# Designing a nanobody against a DUF2653 family protein

The target was a DUF2653 family protein from Heyndrickxia.

Target sequence: METLKLSEQDLINAVCMYVADQHYAYPENVMAVLTYDDDTGYGADVELNGRDLDPLTEPKLIQAIRKYLEEAYSIDPFAVSIRLEIEDQDGMVAYVD

Starting nanobody, numbered sequentially along the chain: QVQLQESGGGLVQPGGSLRLSCAASGFNLRQAYLSWVRQAPGEGREWVSDIRGFSGKTYYADSVKGRFTIARDNVKNTLYLLMDSLKSDDTAVYYCARNYGIGRKVGGFVYWGQGTQVTVSS

In silico complex, binder last:
Amino acid sequence: METLKLSEQDLINAVCMYVADQHYAYPENVMAVLTYDDDTGYGADVELNGRDLDPLTEPKLIQAIRKYLEEAYSIDPFAVSIRLEIEDQDGMVAYVD
Amino acid sequence: QVQLQESGGGLVQPGGSLRLSCAASGFNLRQAYLSWVRQAPGEGREWVSDIRGFSGKTYYADSVKGRFTIARDNVKNTLYLLMDSLKSDDTAVYYCARNYGIGRKVGGFVYWGQGTQVTVSS
Repeated sequence: METLKLSEQDLINAVCMYVADQHYAYPENVMAVLTYDDDTGYGADVELNGRDLDPLTEPKLIQAIRKYLEEAYSIDPFAVSIRLEIEDQDGMVAYVD
Repeated sequence: QVQLQESGGGLVQPGGSLRLSCAASGFNLRQAYLSWVRQAPGEGREWVSDIRGFSGKTYYADSVKGRFTIARDNVKNTLYLLMDSLKSDDTAVYYCARNYGIGRKVGGFVYWGQGTQVTVSS
């Protein structure tokens, strides 16, 4: 399989879909901002209908991406590796091998 | 491509006002943390103000609180800094910057604009 690159918008969509599922809500009602901290790693801040929710930790962000790969790309989420990067021009992205 | 372009700087007298603009492209302002950061001659960079993506909650350094107002226009994808009651200490190059951190931390800044000069002088 060729390396797939998920854009920052793909990552935001993945988070919104994941959070919406967890809360029995629609993804368009979820807002997400991707985060990175040197100590805690990658994550996301999230709101549902204007209410702040617990942020996603890196493990949960990865889970959201795996679910997104299965639903949007029909990729077996356990047959690939996922690597998050922050790039000067493209922002936060994921490489899927 | 992520791009940030500042404008609106200039020369102003103490007590005066300016409005800085930062035109953003390549991402949606509502889905990012954006900051105004300034750098006076010979000094390090100083965080000035944040606006958070979806809620629009604003944060200010103590040195500018009550005088500066951060705002955004999500339709134009443009960030603003409204500066009132300017002092000589506000003289600096002002940058807008995209970050992945929270609050005043500089960690996670991915992109900086070229900056716009603000000079407060009699």

All structures and outcomes here came from computation rather than measurement.

## CDR3 and the target's strands

The first variant carried Y100S in the binder's CDR3. Tyr100 lay against the target's Glu8, Leu34, Thr35, Tyr36, Ile86, Gly91 and Met92, hydrogen-bonded to Glu8 and the Met92 backbone, and paired backbones with Tyr36. When Y100S went in, predicted affinity fell below that of the reference, the best design so far. No reliable binding pose emerged, probably because serine was too small to fill the site.

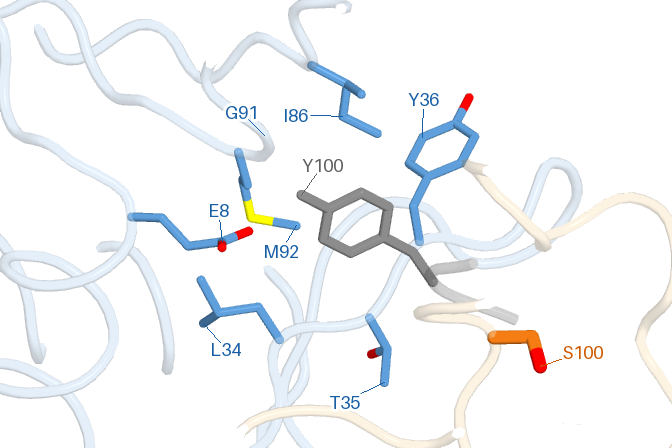
Y100S, with the old side chain gray, the new one orange, and target residues including Glu8, Tyr36 and Met92 blue. The close-ups each come from a single predicted structure, whose polar contacts are dashed; only those that persist from model to model count as bonds in the text.

The next variant combined Y100W with K105Y and V110K, also in CDR3. Lys105 had formed a salt bridge with target Asp37, and Val110 had touched target Ile86. With these substitutions in place, modelled binding was weaker than for the reference. The pose was uncertain, and tryptophan's bulk could not be separated from the changes in charge.

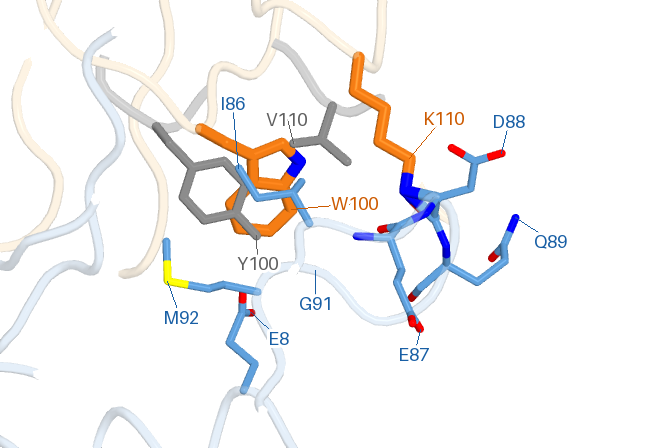
Y100W and V110K beside target Glu8, Ile86 and Met92.

Y100F removed only the hydroxyl from the tyrosine that bonded to target Glu8 and Met92. Its predicted effect on binding was positive, and this variant became the reference. Phe100 lost those bonds but still met target Thr35, Tyr36, Ile86 and Met92 and kept the backbone pairing, while binder Val2 gained packing against target Gln89. The ring apparently mattered more than the hydroxyl, which can be costly to strip of water.

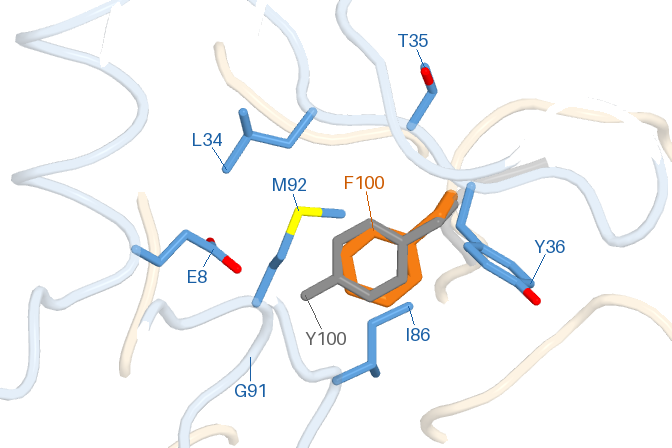
Y100F among target Thr35, Tyr36, Ile86 and Met92.

## CDR1, CDR2 and the base of CDR3

Y33F made the same chemical change in CDR1, where Tyr33 rested on target Val33 and hydrogen-bonded to target Asp45. The prediction for Y33F on this target was a large impairment. The binder could no longer be placed reliably, suggesting that this hydroxyl was needed as a donor to the carboxylate.

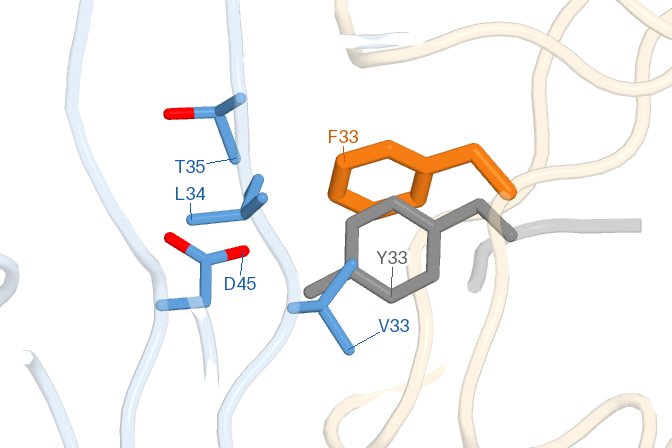
Y33F near target Val33 and Asp45.

R30Y, F54Y and R98P changed each CDR at once. Binder Arg30 and Phe54 touched target Met31, Phe54 made a backbone hydrogen bond with target Glu47, and Arg98 formed a salt bridge with target Glu8. If tested, this variant was expected to come out far behind the reference. Its pose was unresolved. Proline could not form the salt bridge and may have strained the backbone, but no substitution was isolated.

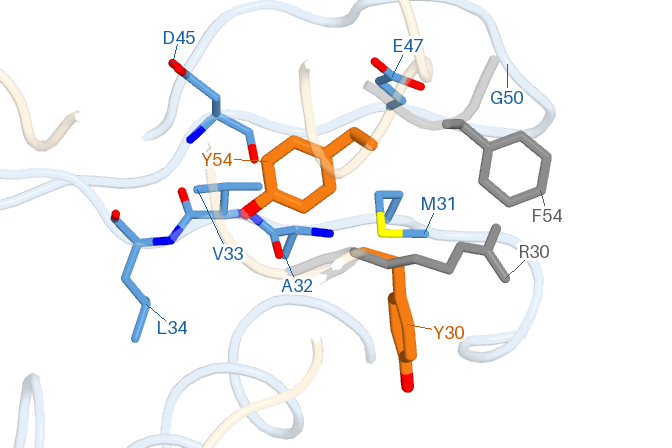
F54Y and R30Y, laid onto the earlier design's pose, near target Met31 and Glu47.

## Packing positions in CDR3 and CDR1

F100Q put an amide in place of the ring lying against target Thr35, Tyr36, Ile86 and Met92. Adding it was predicted to make binding much weaker. No dependable complex emerged, and a flexible polar side chain probably suited these largely nonpolar neighbours poorly.

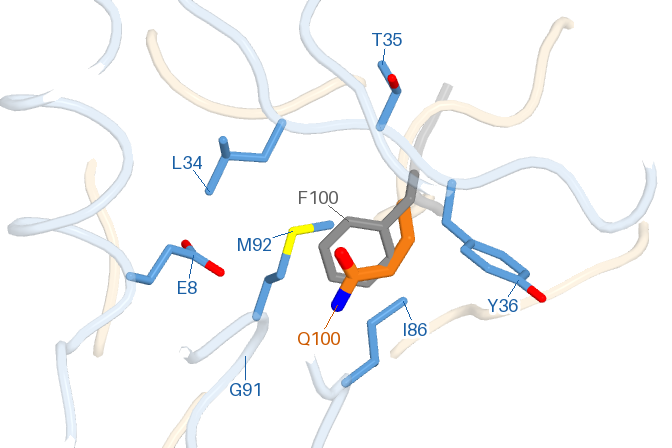
F100Q, laid onto the earlier design's pose, beside target Tyr36, Ile86 and Met92.

Q31E altered the CDR1 glutamine that touched Ile12 on a target helix. When it entered the binder, computed affinity fell sharply, and the pose became uncertain. Glutamate has nearly the shape of glutamine, so the likely problem was negative charge facing an acidic target.

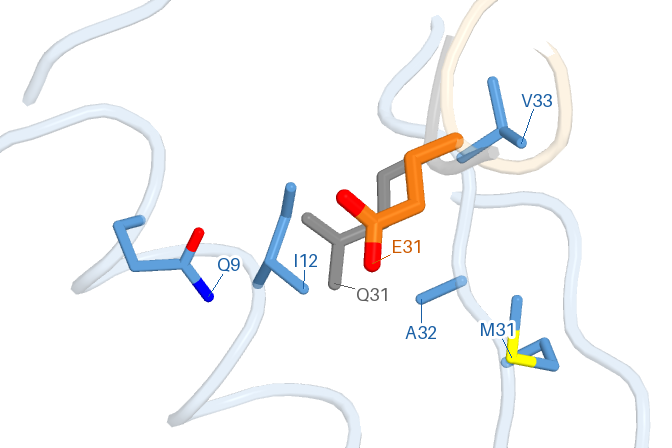
Q31E near target Gln9, Ile12 and Ala32.

F100V shortened the side chain that reached target Tyr36, Ile86 and Met92. With valine in place, predicted binding was far weaker than for the reference. The model gave no trustworthy placement, suggesting that a small, branched hydrophobic group could not span the site.

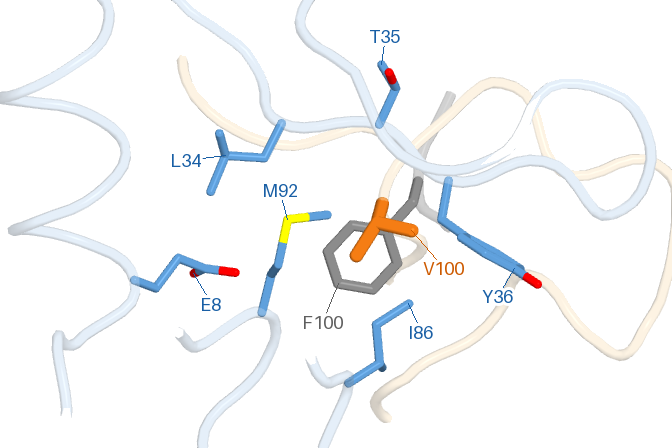
F100V among target Tyr36, Ile86 and Met92.

R30I, F100L and Y111K came together. Arg30 had touched target Met31, Phe100 had filled the site beside target Tyr36, and Tyr111 in CDR3 had lain along the target loop at Glu87, Asp88 and Gly91, hydrogen-bonding to its backbone. The computed effect on binding was strongly negative. No clear pose remained; losing both aromatic rings was a plausible cause, though the individual costs were unknown.

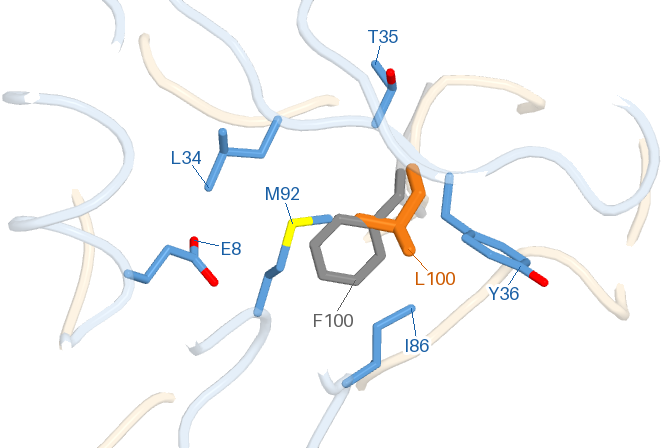
F100L beside target Tyr36, Ile86 and Met92.

Q31N shortened the binder side chain touching target Ile12 by a methylene. On this target it was a predicted improvement, and it was carried forward. Asn31 kept the Ile12 contact and gained a hydrogen bond to the backbone of target Ala32. The shorter arm probably positioned the neutral amide better against that strand.

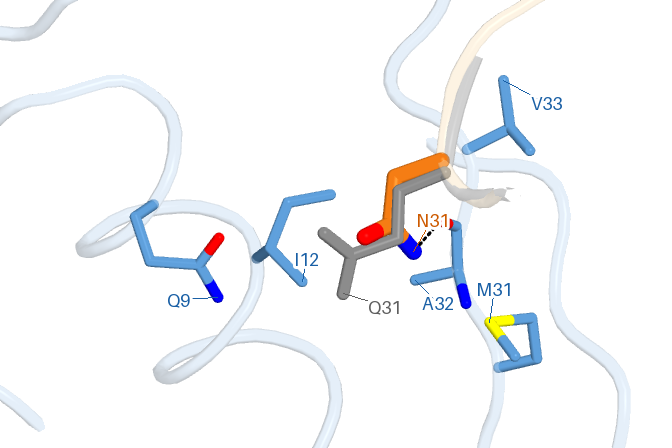
Q31N near target Ile12 and Ala32.

F100L was then tried alone, replacing the ring against target Thr35, Tyr36, Ile86 and Met92. If tested, it was expected to finish well behind the reference. Its binding geometry was unresolved. Since leucine is also sizeable and hydrophobic, the site seemed to prefer the reach and flat face of a ring.

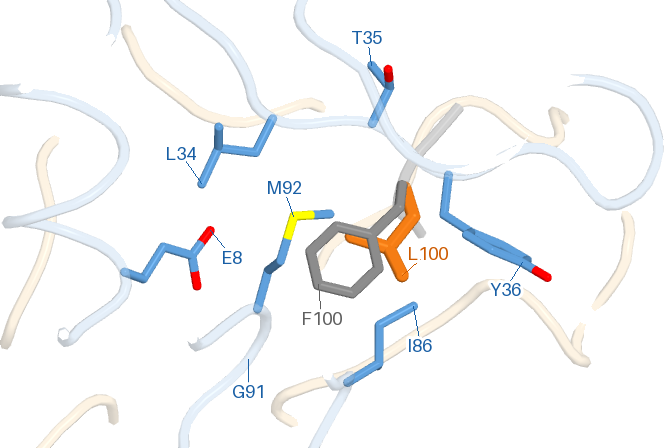
F100L among target Thr35, Tyr36, Ile86 and Met92.

## The CDR loops in and around the contact surface

G107S changed a CDR3 glycine that had no persistent target contact. Adding it was predicted to make binding tighter, and the variant became the reference. Ser107 made no lasting contact either, although binder Phe100 now touched target Gly91. Serine may have restricted the loop usefully, but its own contacts did not explain the gain.

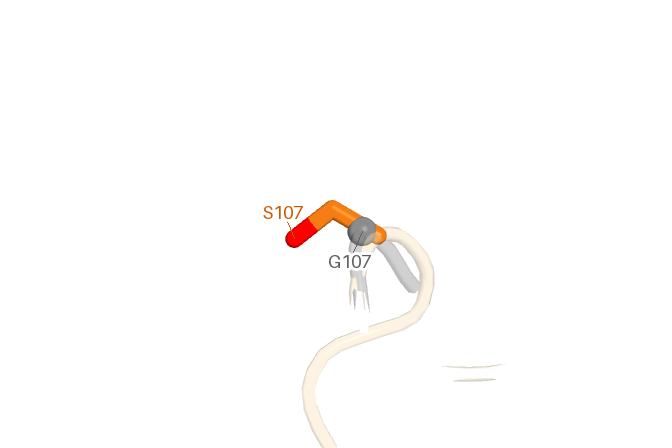
G107S, with no target residue close enough to be drawn.

Another variant joined N31V, Y33F and G53A. Asn31 had contacted target Ile12 and Ala32, Tyr33 had contacted target Val33 and Asp45, and Gly53 in CDR2 had only grazed target Met31 and Glu47. When these went into the binder, predicted affinity dropped steeply. No convincing pose was found, plausibly because the groups bonding to Ala32 and Asp45 were gone; Y33F had already been costly alone.

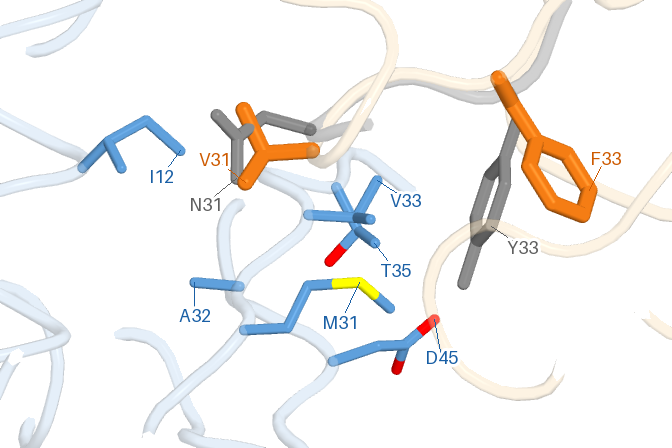
N31V and Y33F, laid onto the earlier design's pose, near target Ile12, Ala32 and Asp45.

G101L enlarged another CDR3 glycine with no regular target partner. With leucine in place, modelled binding was much weaker than for the reference. Leu101 met target Tyr36 and Asp37, and binder Arg30 picked up target Met31, but Phe100 lost its packing against target Thr35 and Tyr36. The new bulk apparently disturbed contacts worth more than those it added.

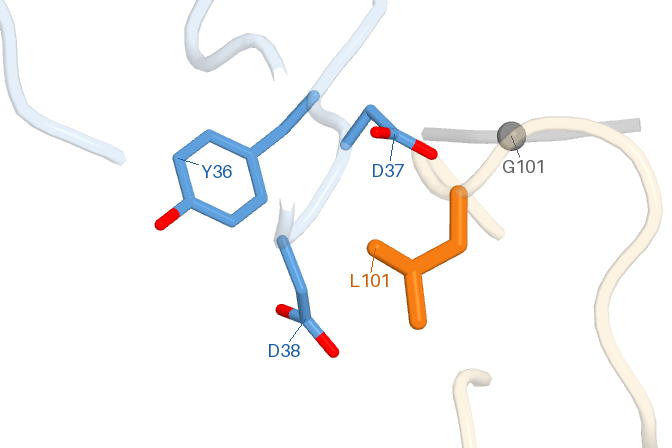
G101L beside target Tyr36, Asp37 and Asp38.

N28T in CDR1 was combined with I102P and V106I in CDR3. Asn28 had hydrogen-bonded to target Gln9, Ile102 had brushed target Asp45, and Val106 had no consistent contact. The predicted effect was positive, and all three were kept. Thr28 only skimmed Gln9, Pro102 and Ile106 stayed as peripheral as their predecessors, and binder Arg30 gained contact with target Met31. These contacts explained little. Proline may have stiffened CDR3, but no single substitution could be credited.

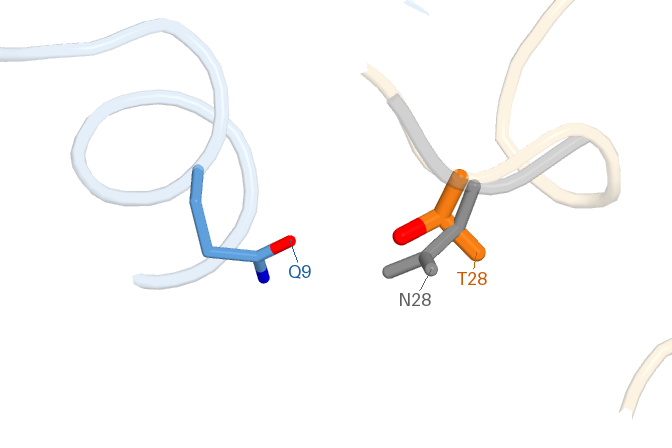
N28T next to target Gln9.

## Polar contacts across the interface

R98Q, F100Y and Y111H altered CDR3 where Arg98 paired with target Glu8, Phe100 lay among the target's strands, and Tyr111 bonded to the backbone of target Glu87 and Gly91. The prediction for this combination was a severe impairment, with no credible pose. Tyrosine at position 100 had supported a pose in the starting design, so the lost charge or the smaller ring at 111 probably contributed.

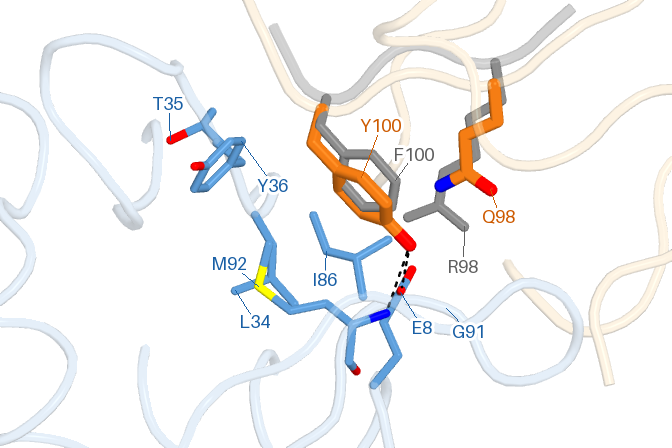
F100Y and R98Q near target Glu8, Tyr36 and Met92.

N31E, Y33H and Y111A replaced binder residues that hydrogen-bonded to the target's Ala32, Asp45 and Glu87–Gly91 loop, respectively. If tested, this variant was expected to trail the reference by a wide margin. The pose shifted: Glu31 touched target Ile12 without the Ala32 bond, His33 preserved the contacts with target Val33 and Asp45, and Ala111 scarcely reached target Asp88. Binder Phe54 lost its bond to target Glu47 and met target Val33, while binder Val110 met target Ile86. This extra packing probably could not offset the lost hydrogen bonds and loop contact.

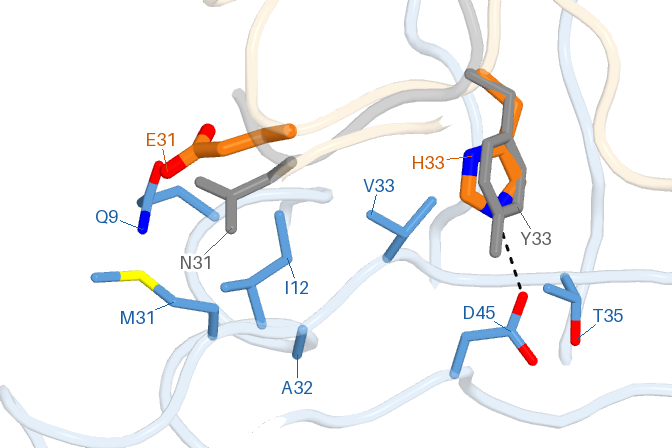
N31E and Y33H near target Ile12, Ala32, Val33 and Asp45.

## The interface as a whole

The best design carried N28T, Q31N, Y100F, I102P, V106I and G107S. Its interface was modelled with confidence, and it was predicted to bind far better than the starting nanobody.

Final sequence: QVQLQESGGGLVQPGGSLRLSCAASGFTLRNAYLSWVRQAPGEGREWVSDIRGFSGKTYYADSVKGRFTIARDNVKNTLYLLMDSLKSDDTAVYYCARNFGPGRKISGFVYWGQGTQVTVSS

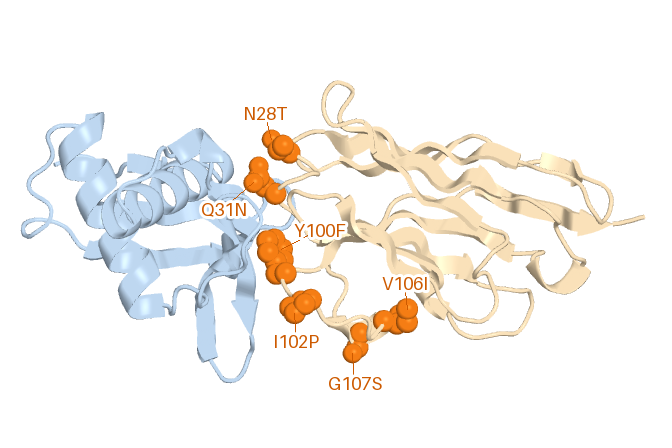
The final complex, with the target pale blue, the binder pale orange, and side chains that differ from the start as orange spheres.

The predictions favored phenylalanine at binder position 100, with its ring against target Thr35, Tyr36, Ile86, Gly91 and Met92 and its backbone paired with Tyr36. In CDR1 they favored a short neutral amide at 31 for target Ile12 and Ala32, and a ring with a hydrogen-bond donor at 33 for target Val33 and Asp45. Away from direct contact, serine was preferred to glycine at 107.

The favored interface also kept binder Arg98 against target Glu8, Tyr111 and framework Val2 on the target's Glu87–Gly91 loop, and Arg30 and Phe54 on target Met31, although none of these binder positions was varied alone. The predictions argued against polar nonaromatic or aliphatic replacements at 100, negative charge at 31, loss of the donor at 33, and bulk at 101 that could disturb the neighbouring ring.